# Mutating a minibinder against the albicidin resistance protein

The target was the albicidin resistance protein from a Gemmatimonadota bacterium.

Target sequence: MIYEKYYTPEQLGQLEEHAGEVGEERIQAVQQEWTELFAAYQAAMEEGCDPASDEVQDLARRSAALIQEFTGGDEAIAASLGNMYKTEGGEDISSSHGMNTSPELWEYMGKAGAVLRGDS

Starting binder: MSEIEKFFKKIEKLVEVLANPEFSPEEIAFLSYLIIMEIKKEKKKVEKESEEEKKEFEEMLREIIKELMEVFEKNGVPNAQIAMILYYALN

Structure prediction before any mutation:
């Protein structure tokens, strides 16, 4: 099983423990923020806004803050979101956002993030 | 081209975007999580199909996971985030 290369029993226990720590209200708020951010990025891209513009950089800062919660030390949010899809039938995030599968939008968001970090 | 192949062709395009050096390890981890959520949603639809289609889906999922792991290793995604993403992909 591919699990054995990357998981220890301790890591599996940590994932389950973290999944129980984040309240349902915070999960719903994070989902709503991503919905709004994807829509705002899409609108800015369609208007031809420069990824470096103040408007798009505001979006990039909001995205970075949410990603930091997700990856930088708040693994419980990520685990709770995955658990929510598993137990609550939380299809609405995925189904209402064809934007989640737009390579062009993801490239635009990546350019905006790179500008924010000073990488481009 | 089957509906499963069409779906995974779209997913492969997203994985190609993640291989772009403009993304940070944190962005790669988060966007990979979104890819996994889309695949899990599609898996629910495939559960109603033939055993042959379910098997095709699982084979293509394994190929996507392999591709994502290469992106993770090349770009320094932390082991904790890799473990998290694989946990959700396989459960």
């Amino acid at each position: 099983m591919i699990y054995e290369k990357y998981y220890t029993p301790e890591q599996l226990g940590q994932l389950e423990e973290h999944a129980g720590e984040v309240g349902e209200e915070r999960i719903q708020a994070v989902q709503q923020e991503w919905t709004e951010l994807f829509a705002a990025y899409q609108a800015a891209m369609e208007e031809g806004c420069d990824p470096a513009s103040d408007e798009v950089q505001d979006l990039a800062r909001r995205s970075a803050a949410l990603i930091q919660e997700f990856t930088g030390g708040d693994e419980a949010i990520a685990a709770s979101l995955g658990n929510m899809y598993k137990t609550e039938g939380g299809e609405d995030i995925s189904s209402s956002h064809g934007m989640n599968t737009s390579p062009e939008l993801w490239e635009y968001m990546g350019k905006a993030g790179a500008v924010l970090r000073g990488d481009s | 081209m089957s509906e499963i192949e069409k779906f995974f062709k779209k997913i492969e395009k997203l994985v190609e975007v993640l291989a772009n050096p403009e993304f940070s390890p944190e962005e790669i981890a988060f966007l990979s999580y979104l890819i996994i959520m889309e695949i899990k949603k599609e898996k629910k639809k495939v559960e109603k199909e033939s055993e042959e289609e379910k098997k095709e889906f699982e084979e293509m999922l394994r190929e996507i996971i392999k591709e994502l792991m290469e992106v993770f290793e090349k770009n320094g995604v932390p082991n904790a985030q890799i473990a998290m993403i694989l946990y959700y992909a396989l459960n």

All structures and changes in binding described here were computed, not measured.

## Round 1: p.Leu18Phe/p.Glu22Leu/p.Ile35Phe

In the starting binder, Leu18 and Ile35 lay against target Trp106, and Glu22 made a backbone hydrogen bond with target Arg117. Predicted binding was reduced, with no reliable pose. Two phenylalanines may have crowded the tryptophan.

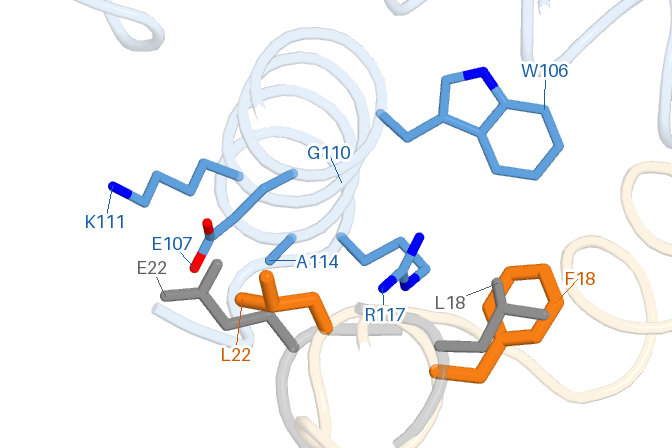
Binder p.Glu22Leu/p.Leu18Phe near target Trp106 and Arg117, with old side chains gray, new ones orange and target residues blue. Only one of the repeated predictions is pictured each time, with dashes for its possible hydrogen bonds; only those that persist from model to model count as bonds in the text.

## Round 2: p.Val17Ile/p.Ser24Phe/p.Phe30Trp/p.Lys41Gln

Binder Val17 touched target Pro103, Trp106 and Glu107, while binder Ser24 and Lys41 met target Arg117 and Ser94, respectively. Binder Phe30 sat among target Trp34, Ile67 and Phe70. The variant underperformed in silico and its placement was uncertain. Three side chains grew, perhaps beyond the available space.

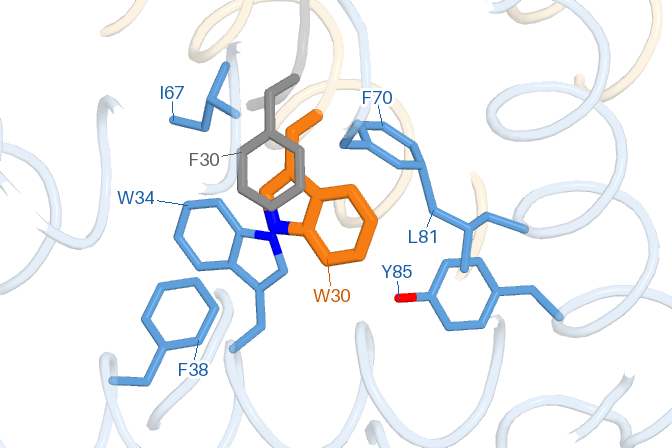
Binder p.Phe30Trp among target Trp34, Ile67 and Phe70.

## Round 3: p.Leu18Gly/p.Glu27Ser/p.Leu86Thr/p.Tyr87Phe

Binder Glu27 formed a salt bridge with target Arg117, and binder Leu18, Leu86 and Tyr87 rested on target Trp106, Tyr6 and Tyr7, respectively. These mutations were predicted to be highly damaging, leaving no dependable model. Losing both a charge pair and nonpolar surface could explain this.

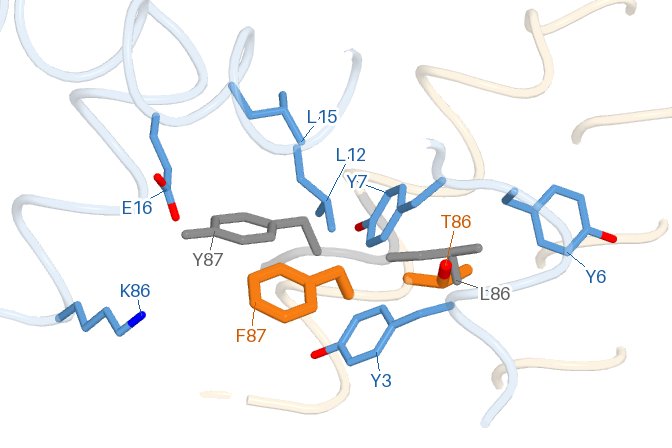
Binder p.Tyr87Phe/p.Leu86Thr, overlaid on the earlier pose, near target Tyr6 and Tyr7.

## Round 4: p.Ser24Met/p.Phe30Val/p.Glu73Met

Binder Ser24 adjoined target Arg117, binder Phe30 occupied the target's Trp34 pocket, and binder Glu73 grazed target Tyr6. The modelled interaction got weaker, without a convincing pose. Valine may be too short to fill that pocket.

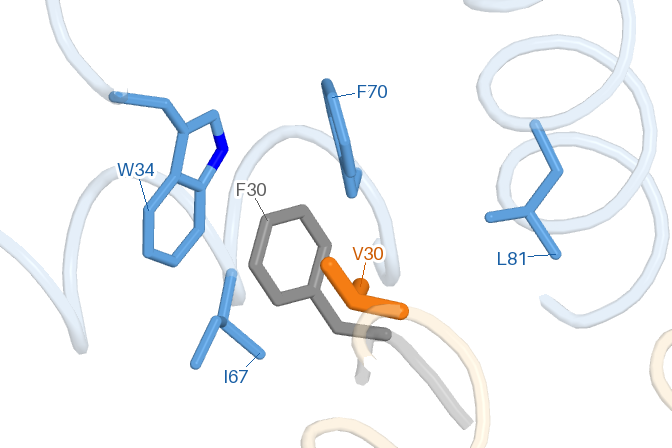
Binder p.Phe30Val beside target Trp34, Ile67 and Phe70.

## Round 5: p.Glu27Asn/p.Leu90His/p.Asn91Ile

Binder Glu27 paired with target Arg117. At the binder's C-terminus, Leu90 covered target Ile2 and Tyr3, and Asn91 hydrogen-bonded to that tyrosine. Predicted binding was greatly reduced and the pose was unresolved. Neutral asparagine cannot form the salt bridge, though the terminal mutations may also have mattered.

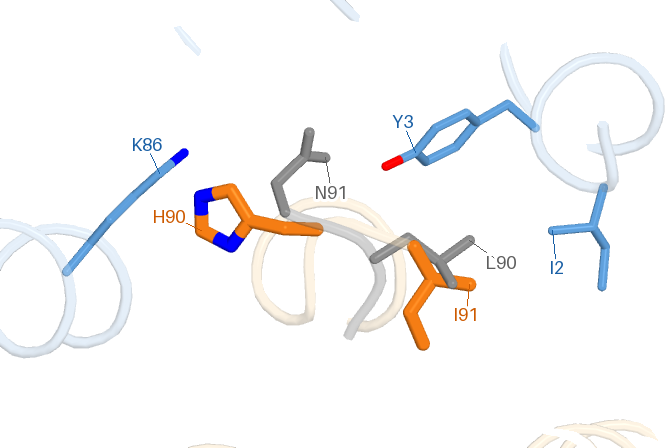
Binder p.Asn91Ile/p.Leu90His, overlaid on the earlier pose, near target Ile2 and Tyr3.

## Round 6: p.Phe23Lys/p.Ile35His/p.Met84Asp

Binder Phe23 lay over target Gly110, binder Ile35 against target Trp106, and binder Met84 between target Leu15 and Ala78. The combination was predicted to be strongly deleterious, with no trustworthy placement. Making three nonpolar contacts polar at once probably made them costly to bury.

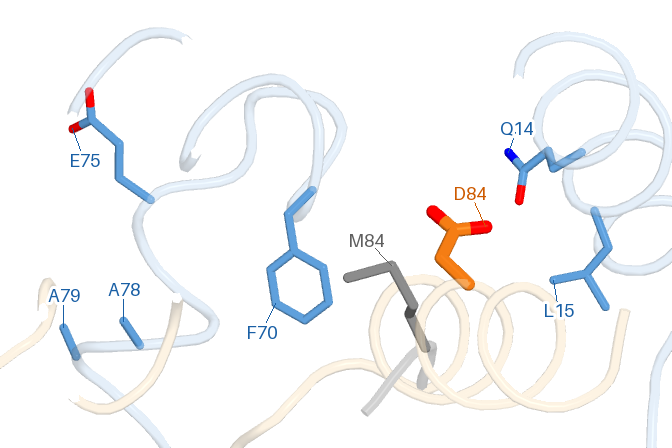
Binder p.Met84Asp near target Leu15, Phe70 and Ala78.

## Round 7: p.Lys9Ser/p.Tyr33Phe/p.Tyr88Phe

Binder Lys9 had no lasting contact, while binder Tyr33 and Tyr88 touched target Leu81 and Gly82, respectively. Predicted binding was improved, and all three mutations were carried forward.

Binder Phe33 added target Phe70 and Ala78, binder Phe88 added target Ala79, and Ser9 remained out of contact. Binder Lys41 also gained target Tyr85, while binder Leu90 lost target Ile2. Without their hydroxyls, the rings may have settled more readily onto nonpolar surface.

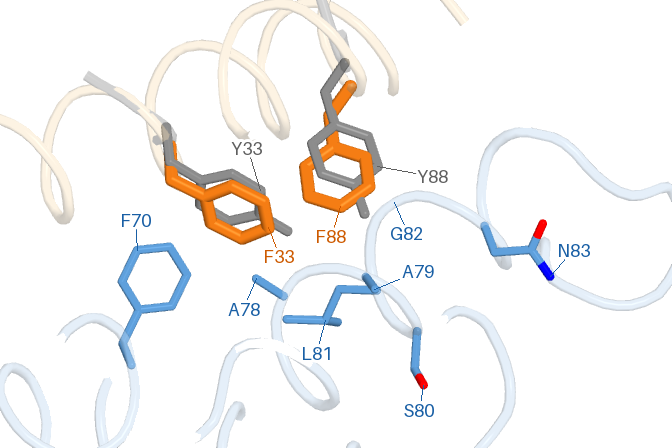
Binder p.Tyr88Phe/p.Tyr33Phe near target Phe70, Ala79, Leu81 and Gly82.

## Round 8: p.Ala29Leu/p.Ile82Ala/p.Ala83Val

Binder Ala29 skimmed target Phe70 and Thr71, and binder Ile82 and Ala83 met target Tyr6 and Tyr7, respectively. Predicted binding was essentially unchanged, so the round 7 design stayed.

The pose shifted: binder Leu29 reached target Thr71, binder Val83 met target Ile2 and Tyr6, and binder Ala82 lost steady contact. Elsewhere, packing on target Ser80 and Met84 appeared as packing on target Pro103 and Tyr85 fell away. Gains and losses apparently cancelled.

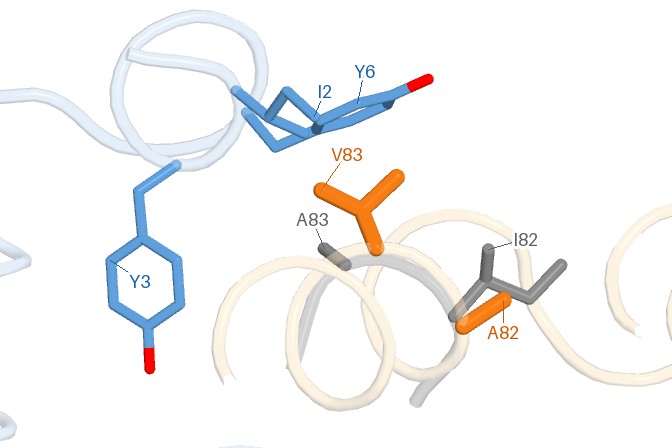
Binder p.Ala83Val/p.Ile82Ala near target Ile2 and Tyr6, with the old binder overlaid on the new pose.

## Round 9: p.Phe23Gln/p.Ser24Trp/p.Glu26Ile

Binder Phe23, Ser24 and Glu26 contacted target Gly110, Arg117 and Thr71, respectively. The modelled interaction became much weaker, and no pose could be trusted. Glycine leaves a flat patch on a helix, which a ring probably covers better than glutamine does.

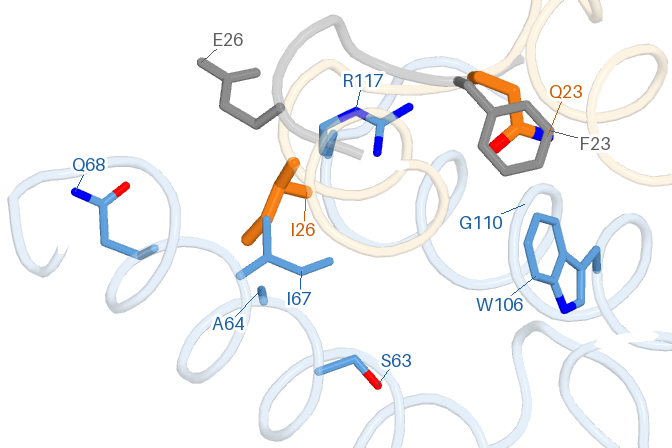
Binder p.Glu26Ile/p.Phe23Gln, overlaid on the earlier pose, near target Ile67, Gly110 and Arg117.

## Round 10: p.Glu22Met/p.Phe30Trp/p.Ile35Pro/p.Asn91Gly

Binder Glu22, Phe30, Ile35 and Asn91 engaged the target at Arg117, the Trp34 pocket, Trp106 and Lys86, respectively. This variant underperformed badly in silico and lacked a credible pose. Proline likely disrupted the binder's second helix, and tryptophan may again have been too large.

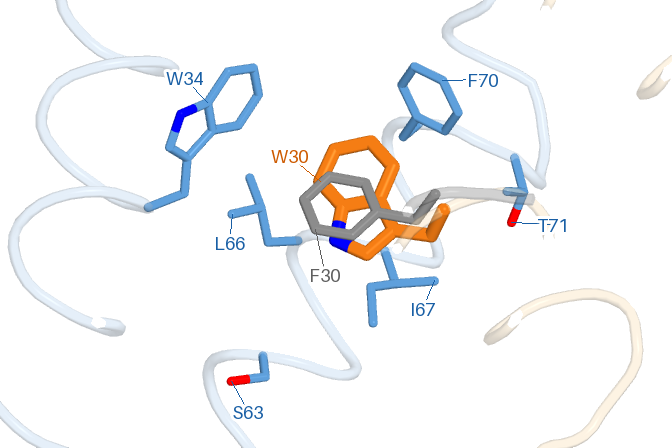
Binder p.Phe30Trp, overlaid on the earlier pose, among target Trp34, Ile67 and Phe70.

## Round 11: p.Lys13Arg/p.Phe23Leu/p.Ile82Leu

Binder Lys13 touched target Pro103, binder Phe23 target Gly110, and binder Ile82 target Tyr6. Predicted binding fell sharply, with the placement in doubt. The contacts do not readily explain such a loss from conservative mutations, although position 23 may need its ring.

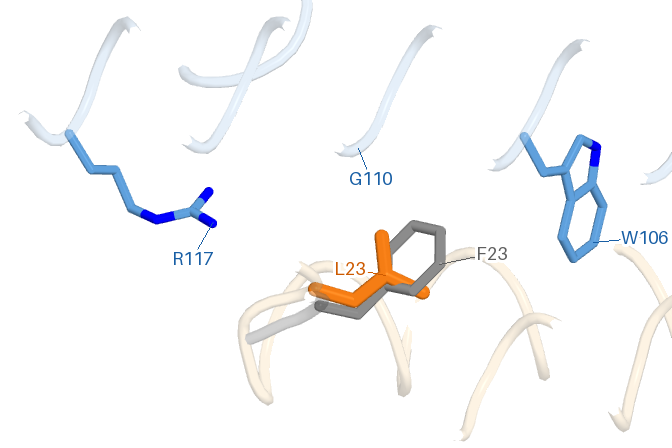
Binder p.Phe23Leu near target Trp106, Gly110 and Arg117.

## Round 12: p.Glu27Gln/p.Ala29Gln/p.Met37Gly/p.Leu86Thr

Binder Glu27 held target Arg117, and binder Ala29 brushed target Phe70 and Thr71. Binder Met37 lay on target Tyr85, and binder Leu86 on target Tyr3 and Tyr6. The set was predicted to be very damaging and gave no firm pose. Glutamine keeps glutamate's shape without its charge, again implicating the salt bridge, but glycine and threonine could also have loosened their helices.

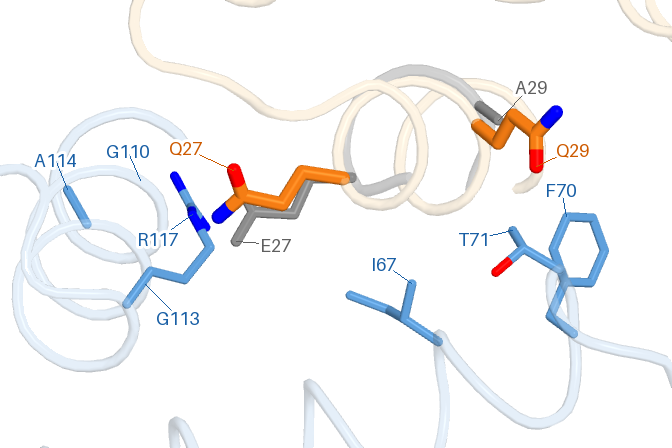
Binder p.Glu27Gln/p.Ala29Gln, overlaid on the earlier pose, near target Ile67, Thr71 and Arg117.

## Round 13: p.Phe30Met/p.Lys66Val/p.Leu90Tyr

Binder Phe30 filled the target's Trp34 pocket, binder Lys66 had no stable partner, and binder Leu90 touched target Tyr3. Predicted binding was reduced.

Binder Met30 kept the pocket contacts, but Val66 and Tyr90 made no steady ones. Binder Lys41 lost target Tyr85, while new packing appeared on target Ser102, Ile67 and Tyr6. Losing the contact with target Tyr3, or placing helix-unfriendly valine in a helix, may have outweighed those gains.

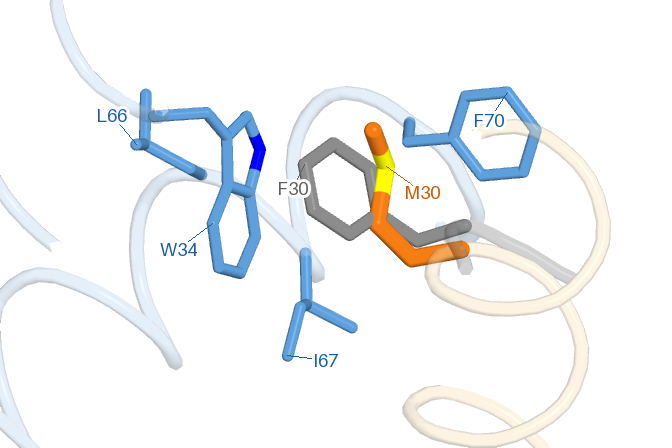
Binder p.Phe30Met among target Trp34, Ile67 and Phe70.

## Round 14: p.Lys13Arg/p.Gln81Tyr/p.Met84Phe/p.Tyr87Phe

Binder Lys13 and Gln81 met target Pro103 and Thr71, respectively. Binder Met84 touched target Leu15, Phe70 and Ala78, and binder Tyr87 target Tyr7, Leu12 and Leu15. The modelled interaction weakened greatly.

Yet binder Arg13 gained a salt bridge to target Glu104, binder Tyr81 reached target Ile77, and binder Phe87 added target Tyr85 and a backbone hydrogen bond with target Tyr7. Binder Phe84 traded target Phe70 and Ala78 for Leu81, possibly fitting poorly, but the contacts leave the size of the loss unexplained.

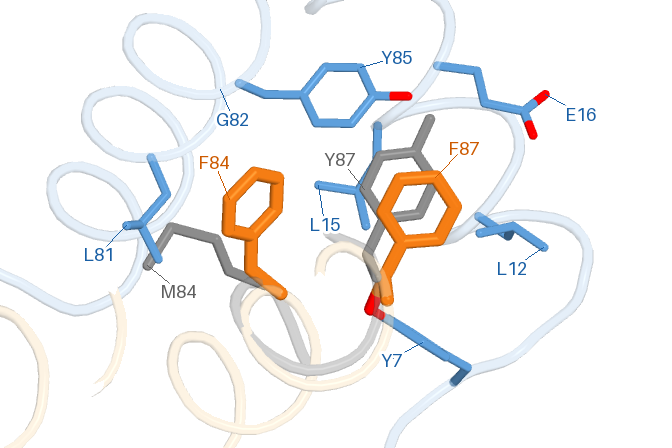
Binder p.Tyr87Phe/p.Met84Phe near target Tyr7, Leu15, Leu81 and Tyr85.

## Round 15: p.Lys10Tyr/p.Phe30Met/p.Met69Leu/p.Met84Lys

Binder Lys10 had no persistent contact, and binder Met69 touched target Tyr6. Binder Phe30 sat in the target's Trp34 pocket, and binder Met84 against target Leu15, Phe70 and Ala78. Together the mutations were predicted to be beneficial, giving the best design so far.

Binder Tyr10 packed against target Thr101 and hydrogen-bonded to it, including its backbone. Binder Lys84 donated a hydrogen bond to the backbone of target Phe70, which aspartate or phenylalanine side chains could not do. Binder Met30 and Leu69 kept their partners. The new hydrogen bonds plausibly helped; Met30, also present in round 13, may simply have been tolerated.

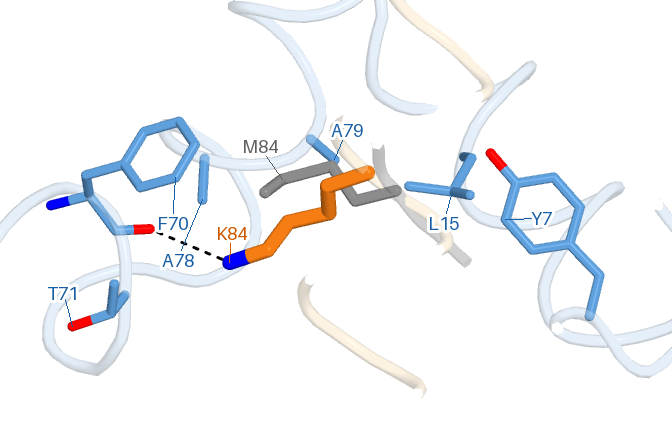
Binder p.Met84Lys near target Leu15, Phe70 and Thr71.

## Round 16: p.Leu18Lys/p.Glu27Ile/p.Leu31Ile/p.Met37Gln

Binder Leu18 and Leu31 contacted target Trp106, binder Glu27 target Ile67 and Arg117, and binder Met37 now target Gln31. Predicted binding dropped steeply, with no reliable complex. Removing the salt bridge while putting a charge beside the tryptophan was probably costly.

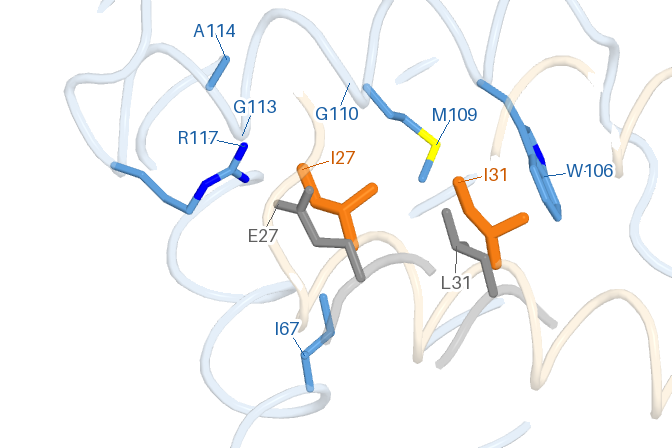
Binder p.Glu27Ile/p.Leu31Ile, overlaid on the earlier pose, near target Ile67, Trp106 and Arg117.

## Round 17: p.Glu27Ala/p.Leu31Lys/p.Ala83Met

Binder Glu27 met target Ile67 and Arg117, binder Leu31 touched target Trp106, and binder Ala83 packed against target Tyr7 with a backbone hydrogen bond. The result was predicted to be severely deleterious, and the pose was uncertain. The likely causes echo round 16: a lost charge pair and a lysine at a nonpolar contact.

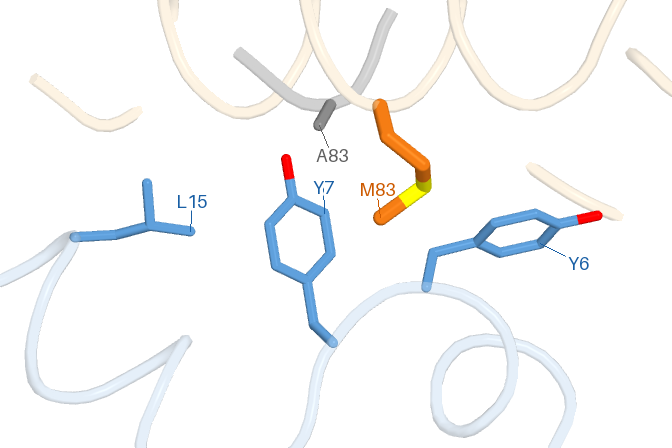
Binder p.Ala83Met near target Tyr6, Tyr7 and Leu15.

## Round 18: p.Met37Gln/p.Asn79Glu/p.Leu90Gln

Binder Met37 touched target Gln31, binder Asn79 grazed target Lys5 and Tyr6, and binder Leu90 rested on target Tyr3. The variant outperformed the round 15 design in silico, and its mutations were kept.

Binder Gln37 retained target Gln31, binder Gln90 touched target Met1 as well as Tyr3, and Glu79 had no steady contact. Binder Phe33 and Phe88 both gained target Ile27, although hydrogen bonds to target Lys111 and Tyr3 disappeared. Flexible, polar glutamines may suit these sites, and Gln37 now seemed an unlikely cause of the round 16 result.

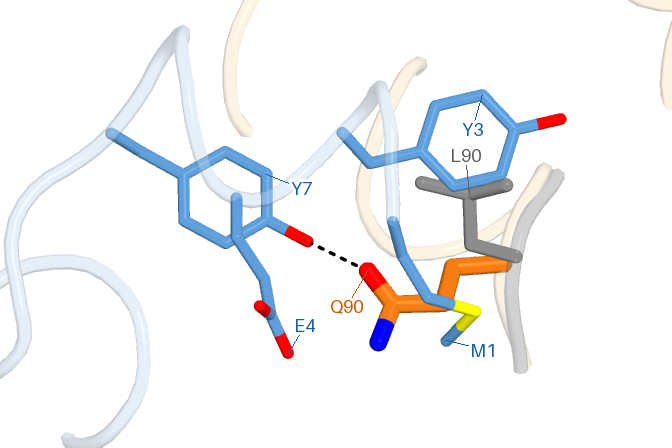
Binder p.Leu90Gln near target Met1 and Tyr3.

## Round 19: p.Leu14Pro/p.Glu22Leu/p.Leu34Asp

Binder Leu14 lay on target Ser102, Pro103 and Trp106, binder Glu22 met target Lys111 and Arg117, and binder Leu34 touched target Trp34 and Phe38. Predicted binding was heavily reduced, without a believable pose. Proline probably distorted the first helix, while aspartate brought charge into an aromatic patch.

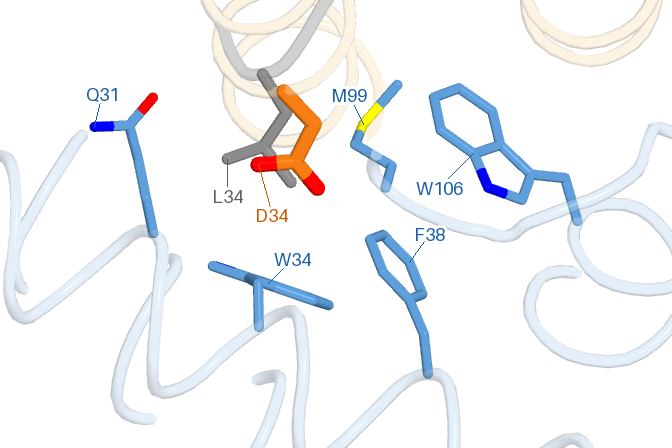
Binder p.Leu34Asp, overlaid on the earlier pose, near target Trp34 and Phe38.

## The resulting design and the target's preferences

The round 18 design was best overall, combining the mutations from rounds 7, 15 and 18. Its predicted binding was much improved over the start, with a confidently modelled interface.

Final binder: MSEIEKFFSYIEKLVEVLANPEFSPEEIAMLSFLIIQEIKKEKKKVEKESEEEKKEFEEMLREIIKELLEVFEKNGVPEAQIAKILYFAQN

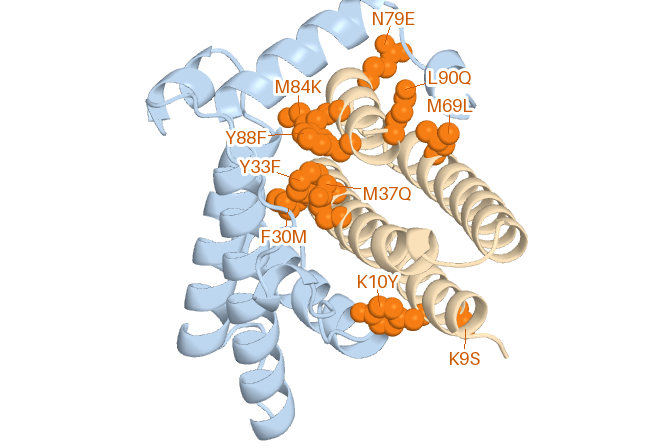
The whole final complex, with the target pale blue, the binder pale orange and side chains differing from the start as orange spheres.

Because mutations always came in groups, preferences at individual positions remain inferences. The predictions favor aliphatic side chains at binder positions 14, 17, 18, 31 and 35 around target Trp106, and binder Phe23 over target Gly110. Target Trp34, Phe38, Ile67 and Phe70 appear to want nonpolar partners: methionine or phenylalanine at binder position 30, phenylalanine at 33 and leucine at 34. Binder Phe88 adds packing on target Ile27, while binder Leu69, Ala83 and Leu86 cover the target's N-terminal tyrosines.

Among polar contacts, the predictions favor binder Glu27 opposite target Arg117, since every variant replacing it fared far worse. They also favor binder Tyr10 and Lys84 hydrogen-bonding to target Thr101 and Phe70, respectively, and glutamines at binder positions 37 and 90. They argue against charges at the nonpolar contacts with either target tryptophan, proline or glycine within the binder's helices, tryptophan or valine at position 30, and bulky replacements for Ser24.